Biochemist: A tryptophan sits in a loop at this site, just past a helix rich in basic residues. The target is a bacterial polymerase nucleotidyl transferase domain-containing protein, and the design is a 94-residue minibinder.

The target sequence is MKSILKKTLKEVVAKITKHLNPEKIILFGSYAYGKPGEDSDLDLFIVMESDERASKRRIKVSRLFWDRQMPMDFVVKTPSEVSERLAMGDPFVKKIIEKGKILYERKIN

The starting binder is NRRLMKLLKLLAENFVEILNLDDFDKKKTAEFAKIVKGVKNGDDVDKLYEALKKIYEKTKKANLEEQEDLELVFKSFKKFYKEFKEEEEKKKKQ

This is the structural model for those sequences.
């Protein structure tokens, strides 16, 4: 992982954890298991409790980074939604959980 | 460059998402979303910016709950659009 990407990911994780209460943040897509090109998104999967709909959760995360010159895409699911999708055999969520790179995971109290 | 064009398209997509959260004018929102989806080259980005300016001005009159987020997206879009145009001007002089 290039040192610039590592620094960027550290800053992204710090900003999300500072302003939100994520349980887990996972890098997926080309930066995690592909060959990123010059126009590749930074794809982040965020597990976080919320009683808001998915689009609002995504905006709350995205707004933290609207001033950055890095294309980013966010998927935000609750822990129960993740469990439900895995039980259904959702290949998208399954690949992220199995092959994604965990950037942050909340400690057990 | 392609990275800046993608960033501008993503910001415009976020703008559409906010408009839908606020139930802003569904017809105008759909028209704008169509322009966003159709962006493929630099001329399309210019059309996108003009459309964004028009719809943003209309949101100011609508007393929307998420107006502050719309303003933030618009400011970021303007900043990166300026960078995009500067990069294009440099390429034309070579």
């Amino acid at each position: 992982m290039k040192s610039i990407l590592k620094k960027t990911l550290k800053e992204v994780v710090a900003k999300i954890t500072k302003h939100l209460n994520p349980e887990k943040i996972i890098l997926f897509g080309s930066y995690a298991y592909g060959k990123p090109g010059e126009d590749s998104d930074l794809d982040l999967f965020i597990v976080m409790e919320s009683d808001e709909r998915a689009s609002k959760r995504r905006i709350k995360v995205s707004r933290l980074f609207w001033d950055r010159q890095m294309p980013m895409d966010f998927v935000v699911k609750t822990p129960s939604e993740v469990s439900e999708r895995l039980a259904m055999g959702d290949p998208f969520v399954k690949k992220i959980i199995e092959k994604g790179k965990i950037l942050y995971e909340r400690k057990i109290n | 460059n392609r990275r800046l064009m993608k960033l501008l398209k993503l910001l415009a997509e976020n703008f559409v998402e906010i408009l839908n959260l606020d139930d802003f004018d569904k017809k105008k929102t759909a028209e704008f979303a169509k322009i966003v989806k159709g962006v493929k080259n630099g001329d399309d980005v210019d059309k996108l910016y003009e459309a964004l300016k028009k719809i943003y001005e209309k949101t100011k009159k609508a007393n929307l709950e998420e107006q502050e987020d719309l303003e933030l997206v618009f400011k970021s879009f303007k900043k990166f659009y300026k960078e995009f145009k500067e990069e294009e001007e440099k390429k034309k002089k070579q």

How do they meet?

Structural biologist: Helices 1 and 4 of the binder flank that tryptophan, the target's W66, and helix 1 also runs past the target's acidic D39 and D41. All structures and binding effects here are computed, with no assay behind them.

Biochemist: How would L10->K + L21->M change engagement with the target?

Structural biologist: It strengthens predicted engagement. Binder K10 keeps leucine's contact with target P71 and adds salt bridges to D41 and D73. Binder M21 trades target R53 for S55, still touching K56 and I59. Charge pairing is a plausible cause, though the substitutions are not separated. Both enter the parent sequence, the best design so far.

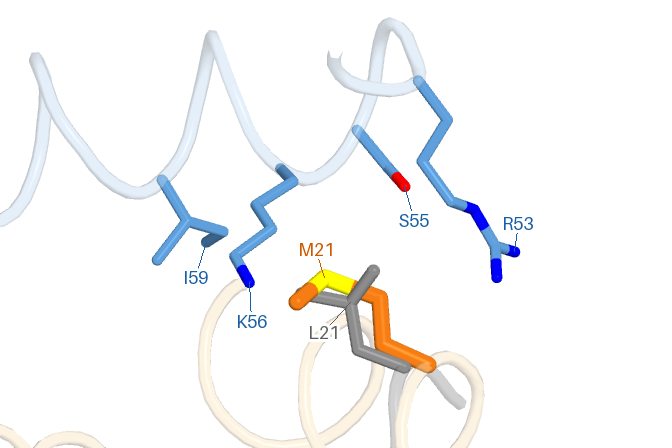
L21->M is shown beside target R53, S55, K56 and I59, with the old side chain gray, the new one orange and target residues blue. Each close-up shows one of several predicted models, with close polar atoms joined by dashes; the text counts only contacts that most of the models share.

Biochemist: Does L11->Y + D69->A gain or lose affinity compared with the parent sequence?

Structural biologist: It loses a great deal of predicted affinity, and no reliable complex emerges. In the parent, both binder residues touch target W66, and D69 forms a salt bridge with target R63. Either added bulk or lost charge could be responsible.

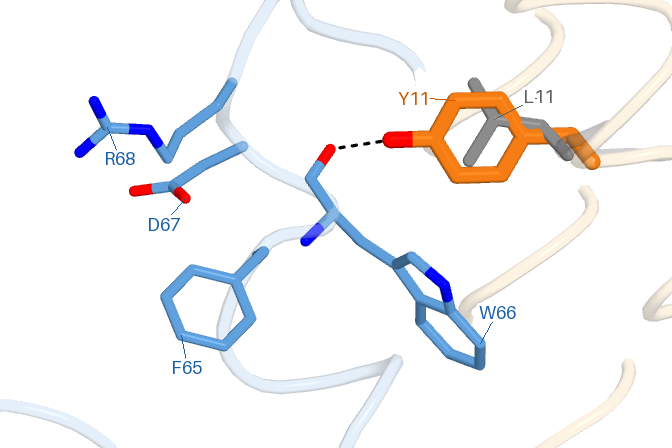
L11->Y is shown near target F65, W66, D67 and R68.

Biochemist: Would E68->K + L72->M disrupt binding?

Structural biologist: No, modelled binding looks undisturbed. Binder position 68 makes no lasting target contact with either charge, and methionine at 72 lies against target W66 as leucine does. The parent sequence stays.

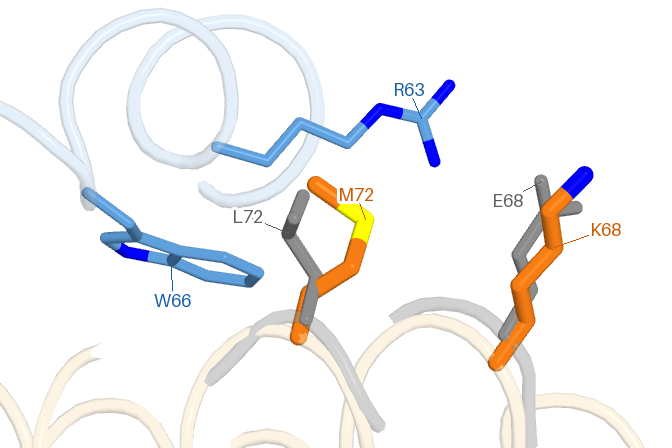
E68->K + L72->M is shown with target R63 and W66.

Biochemist: Is the N14->D variant a weaker or stronger partner?

Structural biologist: Stronger, the prediction says. Binder N14 rests against target I59 and W66. Aspartate keeps those contacts, adding a salt bridge to R58 and hydrogen bonds to S62 and W66. A carboxylate of nearly the same shape apparently suits this basic helix better than an amide. D14 is carried forward.

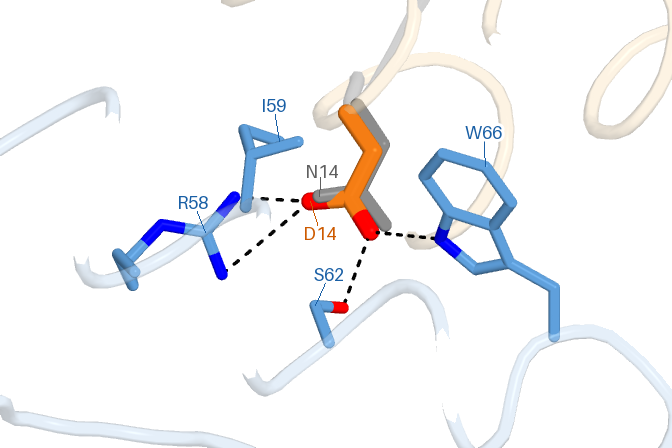
N14->D is shown among target R58, I59, S62 and W66.

Biochemist: What would you expect from L72->I?

Structural biologist: Expect roughly unchanged binding. Isoleucine still meets target W66, so the shifted branch seems tolerated, although binder M21 loses touch with target I59. The parent keeps leucine.

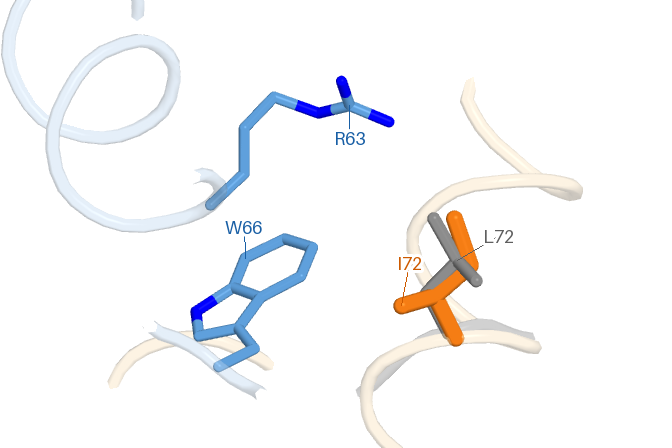
L72->I is shown with target R63 and W66.

Biochemist: How would E17->W + D69->F affect engagement?

Structural biologist: It weakens predicted engagement drastically, leaving no trustworthy placement of the binder. Binder E17 and D69 form salt bridges with target R58 and R63, respectively. Large aromatics cannot supply those and may crowd the interface, but their shares of the damage are unknown.

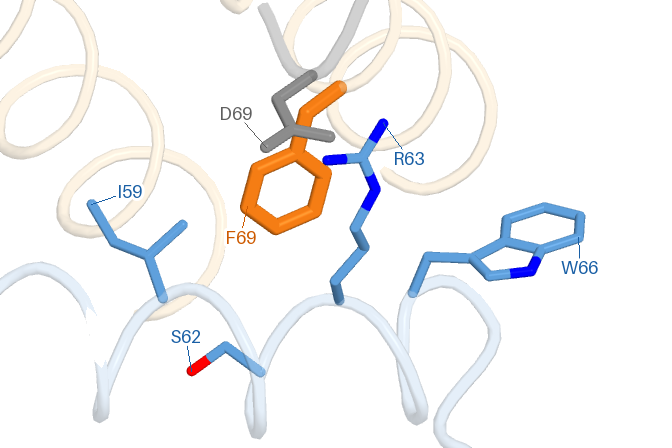
D69->F is shown near target I59, S62, R63 and W66.

Biochemist: Does L11->M + E66->M gain or lose affinity?

Structural biologist: Neither; computed affinity is about the same. Binder M11 only grazes target W66, while binder M66 gives up the salt bridge to target K56 and just brushes I59. That bridge may be dispensable, or a new hydrogen bond from binder E17 to target S55 may compensate. Neither substitution is kept.

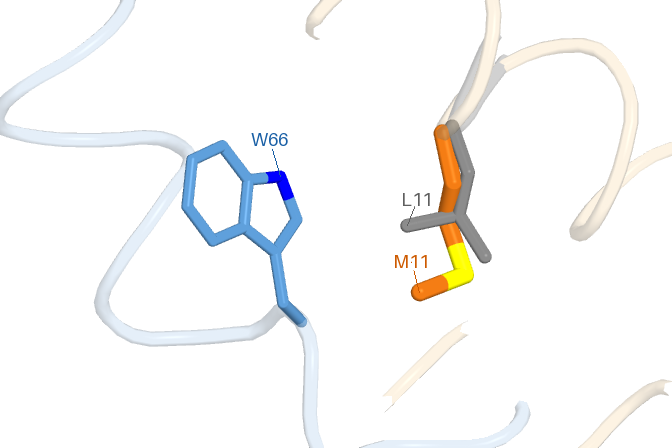
L11->M is shown beside target W66.

Biochemist: Would L11->S + I18->V disrupt binding?

Structural biologist: Yes, predicted binding suffers. Binder S11 has no stable contact where leucine touches target W66, whereas V18 still reaches target I59 and W66. Lost nonpolar cover on the tryptophan is a reasonable suspect, but both side chains shrink together.

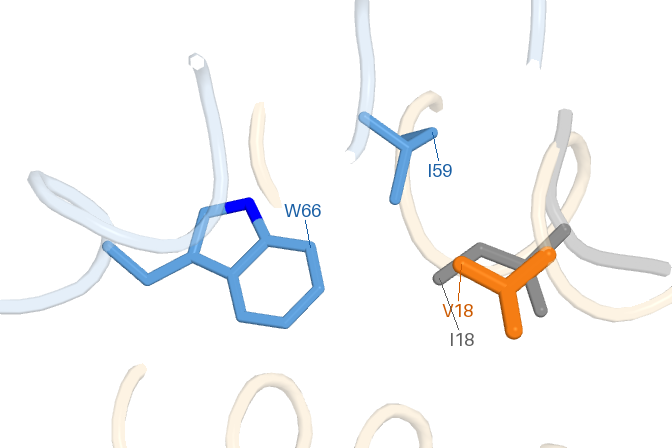
I18->V is shown with target I59 and W66.

Biochemist: Is L7->I + M21->L + S76->N a weaker or stronger partner?

Structural biologist: Stronger, as modelled. Binder I7 extends leucine's contact with target Q69 to M70 and P71. Binder N76 loses serine's hydrogen bond to the target W66 backbone but lies against both W66 and D67. The restored L21 keeps target S55 and K56 and loses I59. Broader coverage of the loop may explain the gain, though no single substitution can be credited. All three join the parent sequence.

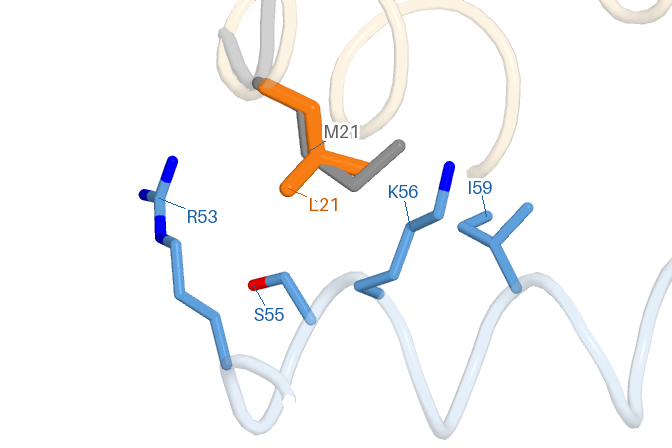
M21->L is shown near target R53, S55, K56 and I59.

Biochemist: What would you expect from V73->K?

Structural biologist: Expect much weaker binding, with no dependable pose. Binder V73 sits against target W66. Lysine probably forces a long, charged side chain into a snug nonpolar contact on an already basic surface. Valine stays.

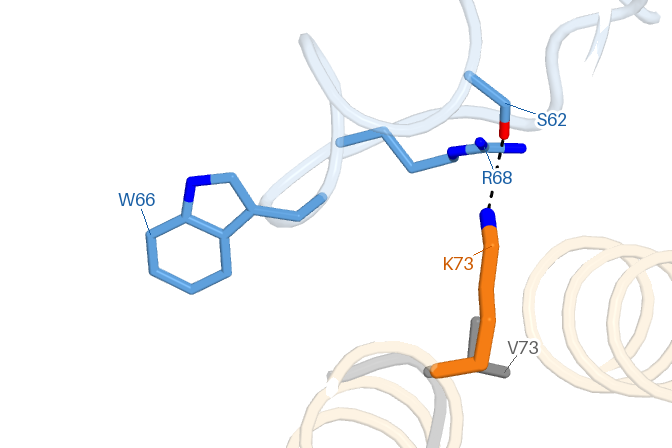
V73->K is shown near target S62, W66 and R68.

Biochemist: How would E66->D in the binder's loop change engagement?

Structural biologist: It leaves predicted engagement essentially unchanged. The shorter acid still forms the salt bridge with target K56, so reach seems uncritical here. The parent keeps glutamate.

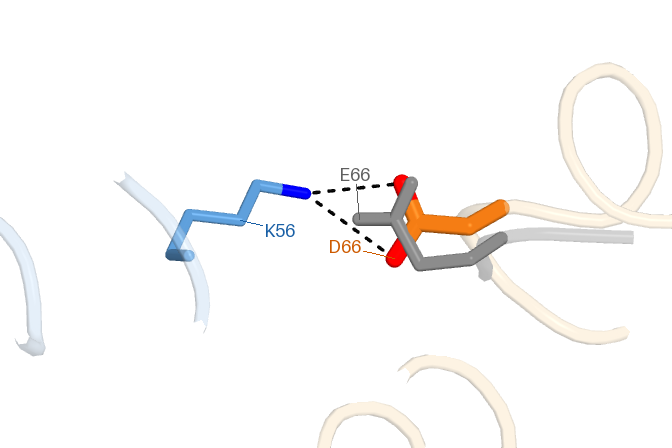
E66->D is shown beside target K56.

Biochemist: Does R2->M + L21->H gain or lose affinity?

Structural biologist: Neither, by prediction. Binder M2 touches target D39 without arginine's salt bridge. Binder H21 keeps leucine's contacts, adding target I59 and a hydrogen bond to S55, while binder E66 loses its bridge to target K56. Gains and losses may cancel, and the parent stands.

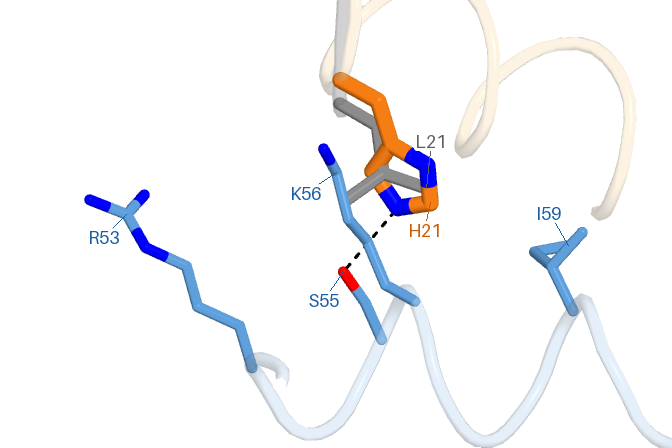
L21->H is shown with target R53, S55, K56 and I59.

Biochemist: Would R3->K + D14->E + F80->L disrupt binding?

Structural biologist: Yes, severely, according to the model. Binder K3 keeps arginine's hydrogen bond to the target Q69 backbone but loses the one to its side chain. Binder E14 still pairs with target R58 and S62, but loses I59 and the hydrogen bond to W66. Binder L80 scarcely reaches target R68 and Q69, where phenylalanine covers D67 through Q69. These chemically conservative substitutions each alter the fit, so blame cannot be assigned.

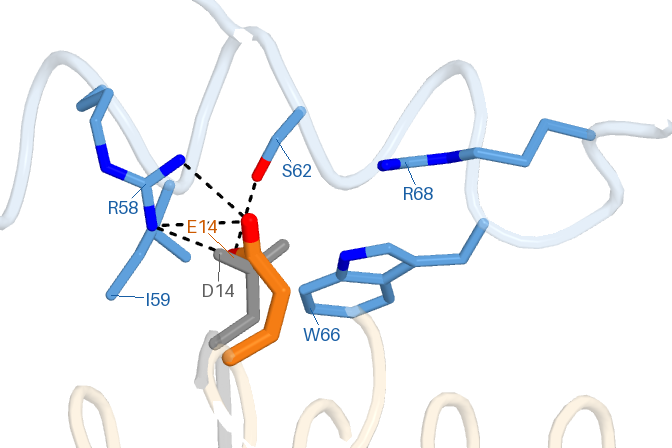
D14->E is shown among target R58, I59, S62, W66 and R68.

Biochemist: Is L72->Q a weaker or stronger partner?

Structural biologist: Apparently neither, in the prediction. Glutamine contacts target W66 just as leucine, methionine and isoleucine do, suggesting that this binder position is exposed enough to accept a polar tip. Leucine remains.

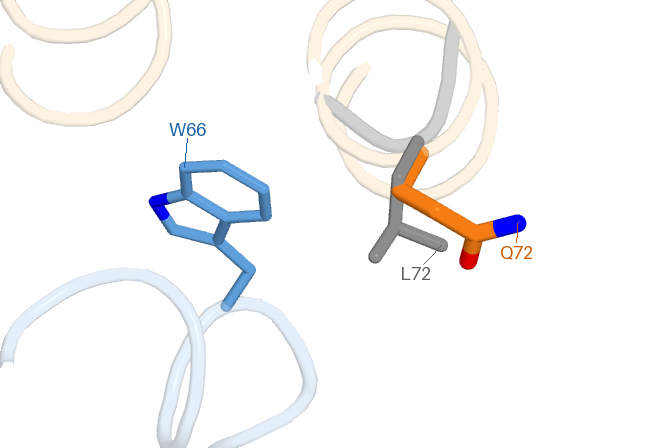
L72->Q is shown beside target W66.

Biochemist: What would you expect from L11->Y + E17->D + E66->V?

Structural biologist: Expect far weaker binding. Binder Y11 touches target W66 and adds a hydrogen bond to its backbone. Binder D17 keeps the bridge to target R58 but loses S55, and binder V66 loses target K56. Tyrosine at 11 appears in another large predicted loss, but again it has company.

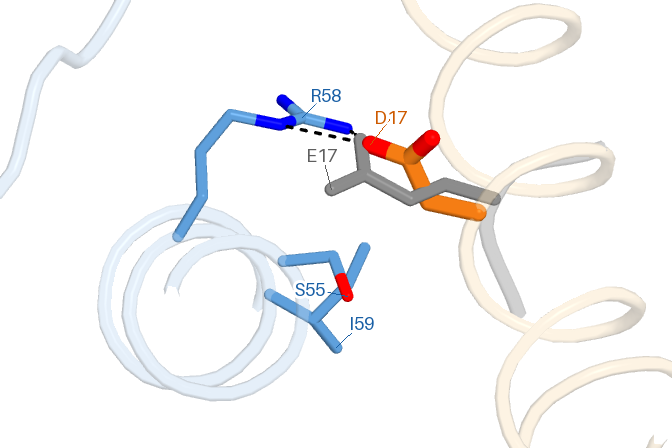
E17->D is shown with target S55, R58 and I59.

Biochemist: How would K6->Y + E17->Y change engagement?

Structural biologist: It weakens predicted engagement greatly, and the binder docks differently. Binder K6 and E17 form salt bridges with target D41 and R58, respectively. In the new pose, Y6 lies along target Q69, M70 and P71, and Y17 meets R58 and V75. Losing charge pairs at both ends of helix 1 may let it slip.

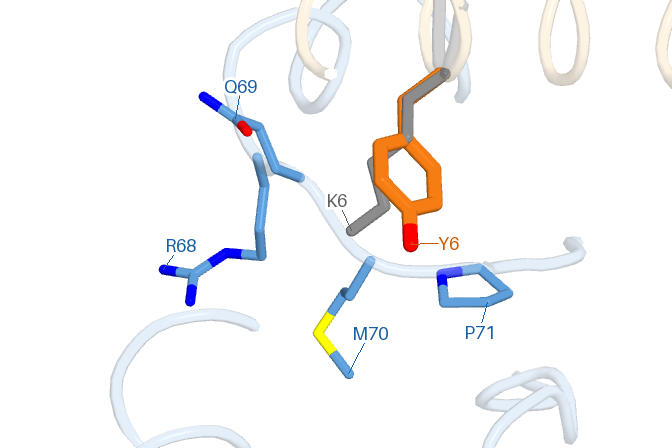
K6->Y is shown near target R68, Q69, M70 and P71, with the old binder laid onto the new pose.

Biochemist: Does L11->F gain or lose affinity?

Structural biologist: It loses predicted affinity. Phenylalanine still touches target W66, but binder D14 no longer nestles against that ring, N76 loses target D67, and K10 loses target M72. The rigid aromatic seems to displace its neighbors, so it is not adopted.

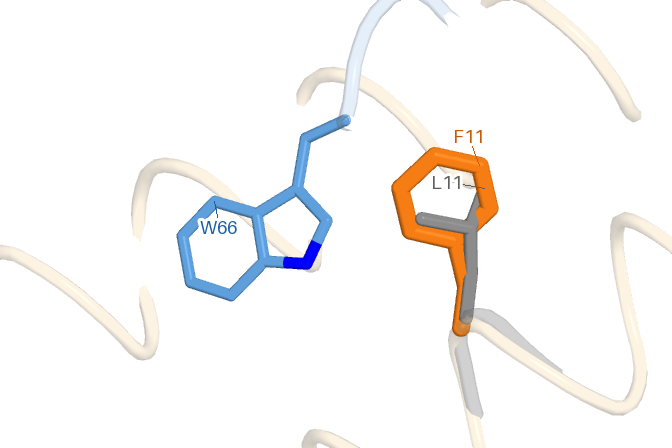
L11->F is shown beside target W66.

Biochemist: Would V73->L disrupt binding?

Structural biologist: No, computed binding is much the same. Leucine preserves the contact with target W66. Set against lysine, this suggests the position tolerates a little more bulk if it stays nonpolar. The parent keeps valine.

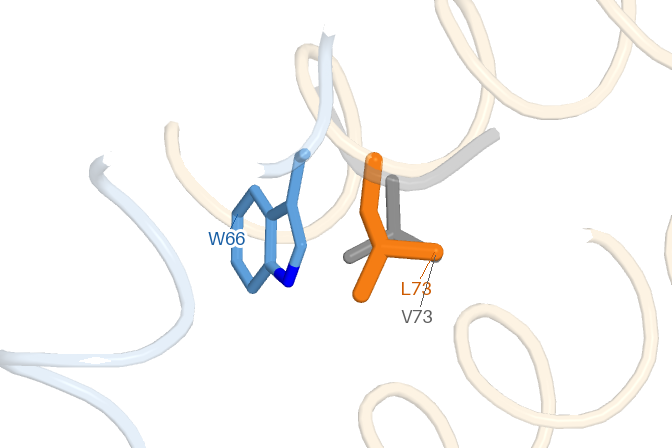
V73->L is shown beside target W66.

Biochemist: Is L11->Y alone a weaker or stronger partner?

Structural biologist: Far weaker, the model indicates. Tyrosine adds a hydrogen bond to the target W66 backbone and reaches R68, yet the neighboring contacts lost with phenylalanine disappear here too. Crowding is plausible, though the contacts do not explain why tyrosine fares worse. Since it causes a large predicted loss alone, the earlier variants containing it say little about their other substitutions.

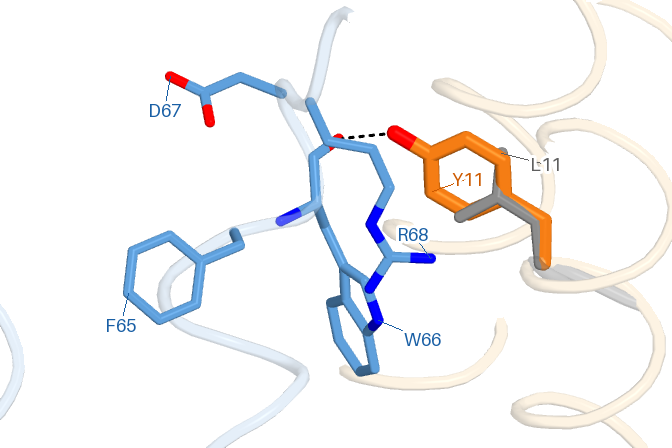
L11->Y is shown with target F65, W66, D67 and R68.

Biochemist: Which design comes out best overall?

Structural biologist: The one carrying L7->I + L10->K + N14->D + S76->N, with position 21 back at leucine. It is predicted to bind far better than the start, with a confidently modelled interface.

Its sequence is NRRLMKILKKLAEDFVEILNLDDFDKKKTAEFAKIVKGVKNGDDVDKLYEALKKIYEKTKKANLEEQEDLELVFKNFKKFYKEFKEEEEKKKKQ

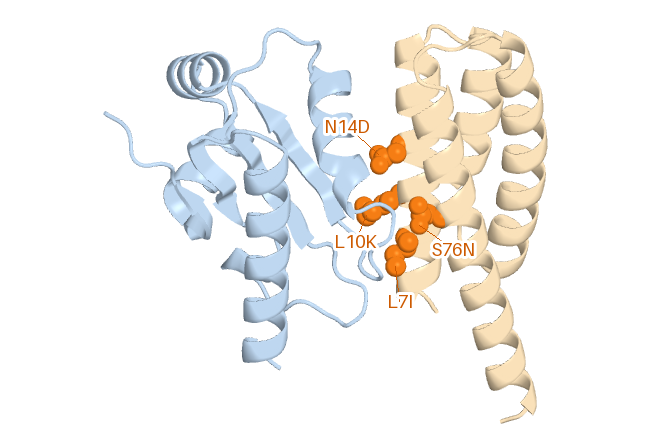
The whole final complex is shown with the target pale blue, the binder pale orange and side chains that differ from the start as orange spheres.

Biochemist: So what does this target want from a binder?

Structural biologist: The predictions favor surrounding target W66 with moderate-sized aliphatic side chains: leucine at binder 11, isoleucine at 18, and valine or leucine at 73. Aspartate at binder 14 has the clearest individual support, pairing with target R58 and hydrogen bonding to S62 and W66.

Around that core they favor complementary charges, with binder K6 and K10 facing the target's acidic patch and binder E17 and D69 facing target R58 and R63. Binder R3, I7, N76 and F80 cover the target loop from D67 to P71. Evidence for these comes from combined substitutions. Binder positions 2, 21, 66, 68 and 72 look more forgiving.

The predictions argue against aromatics at binder 11 and lysine at 73. Less certainly, they also disfavor shrinking the side chains at 11 and 18 together, or replacing the salt-bridging residues at 6, 17 and 69 with bulky rings.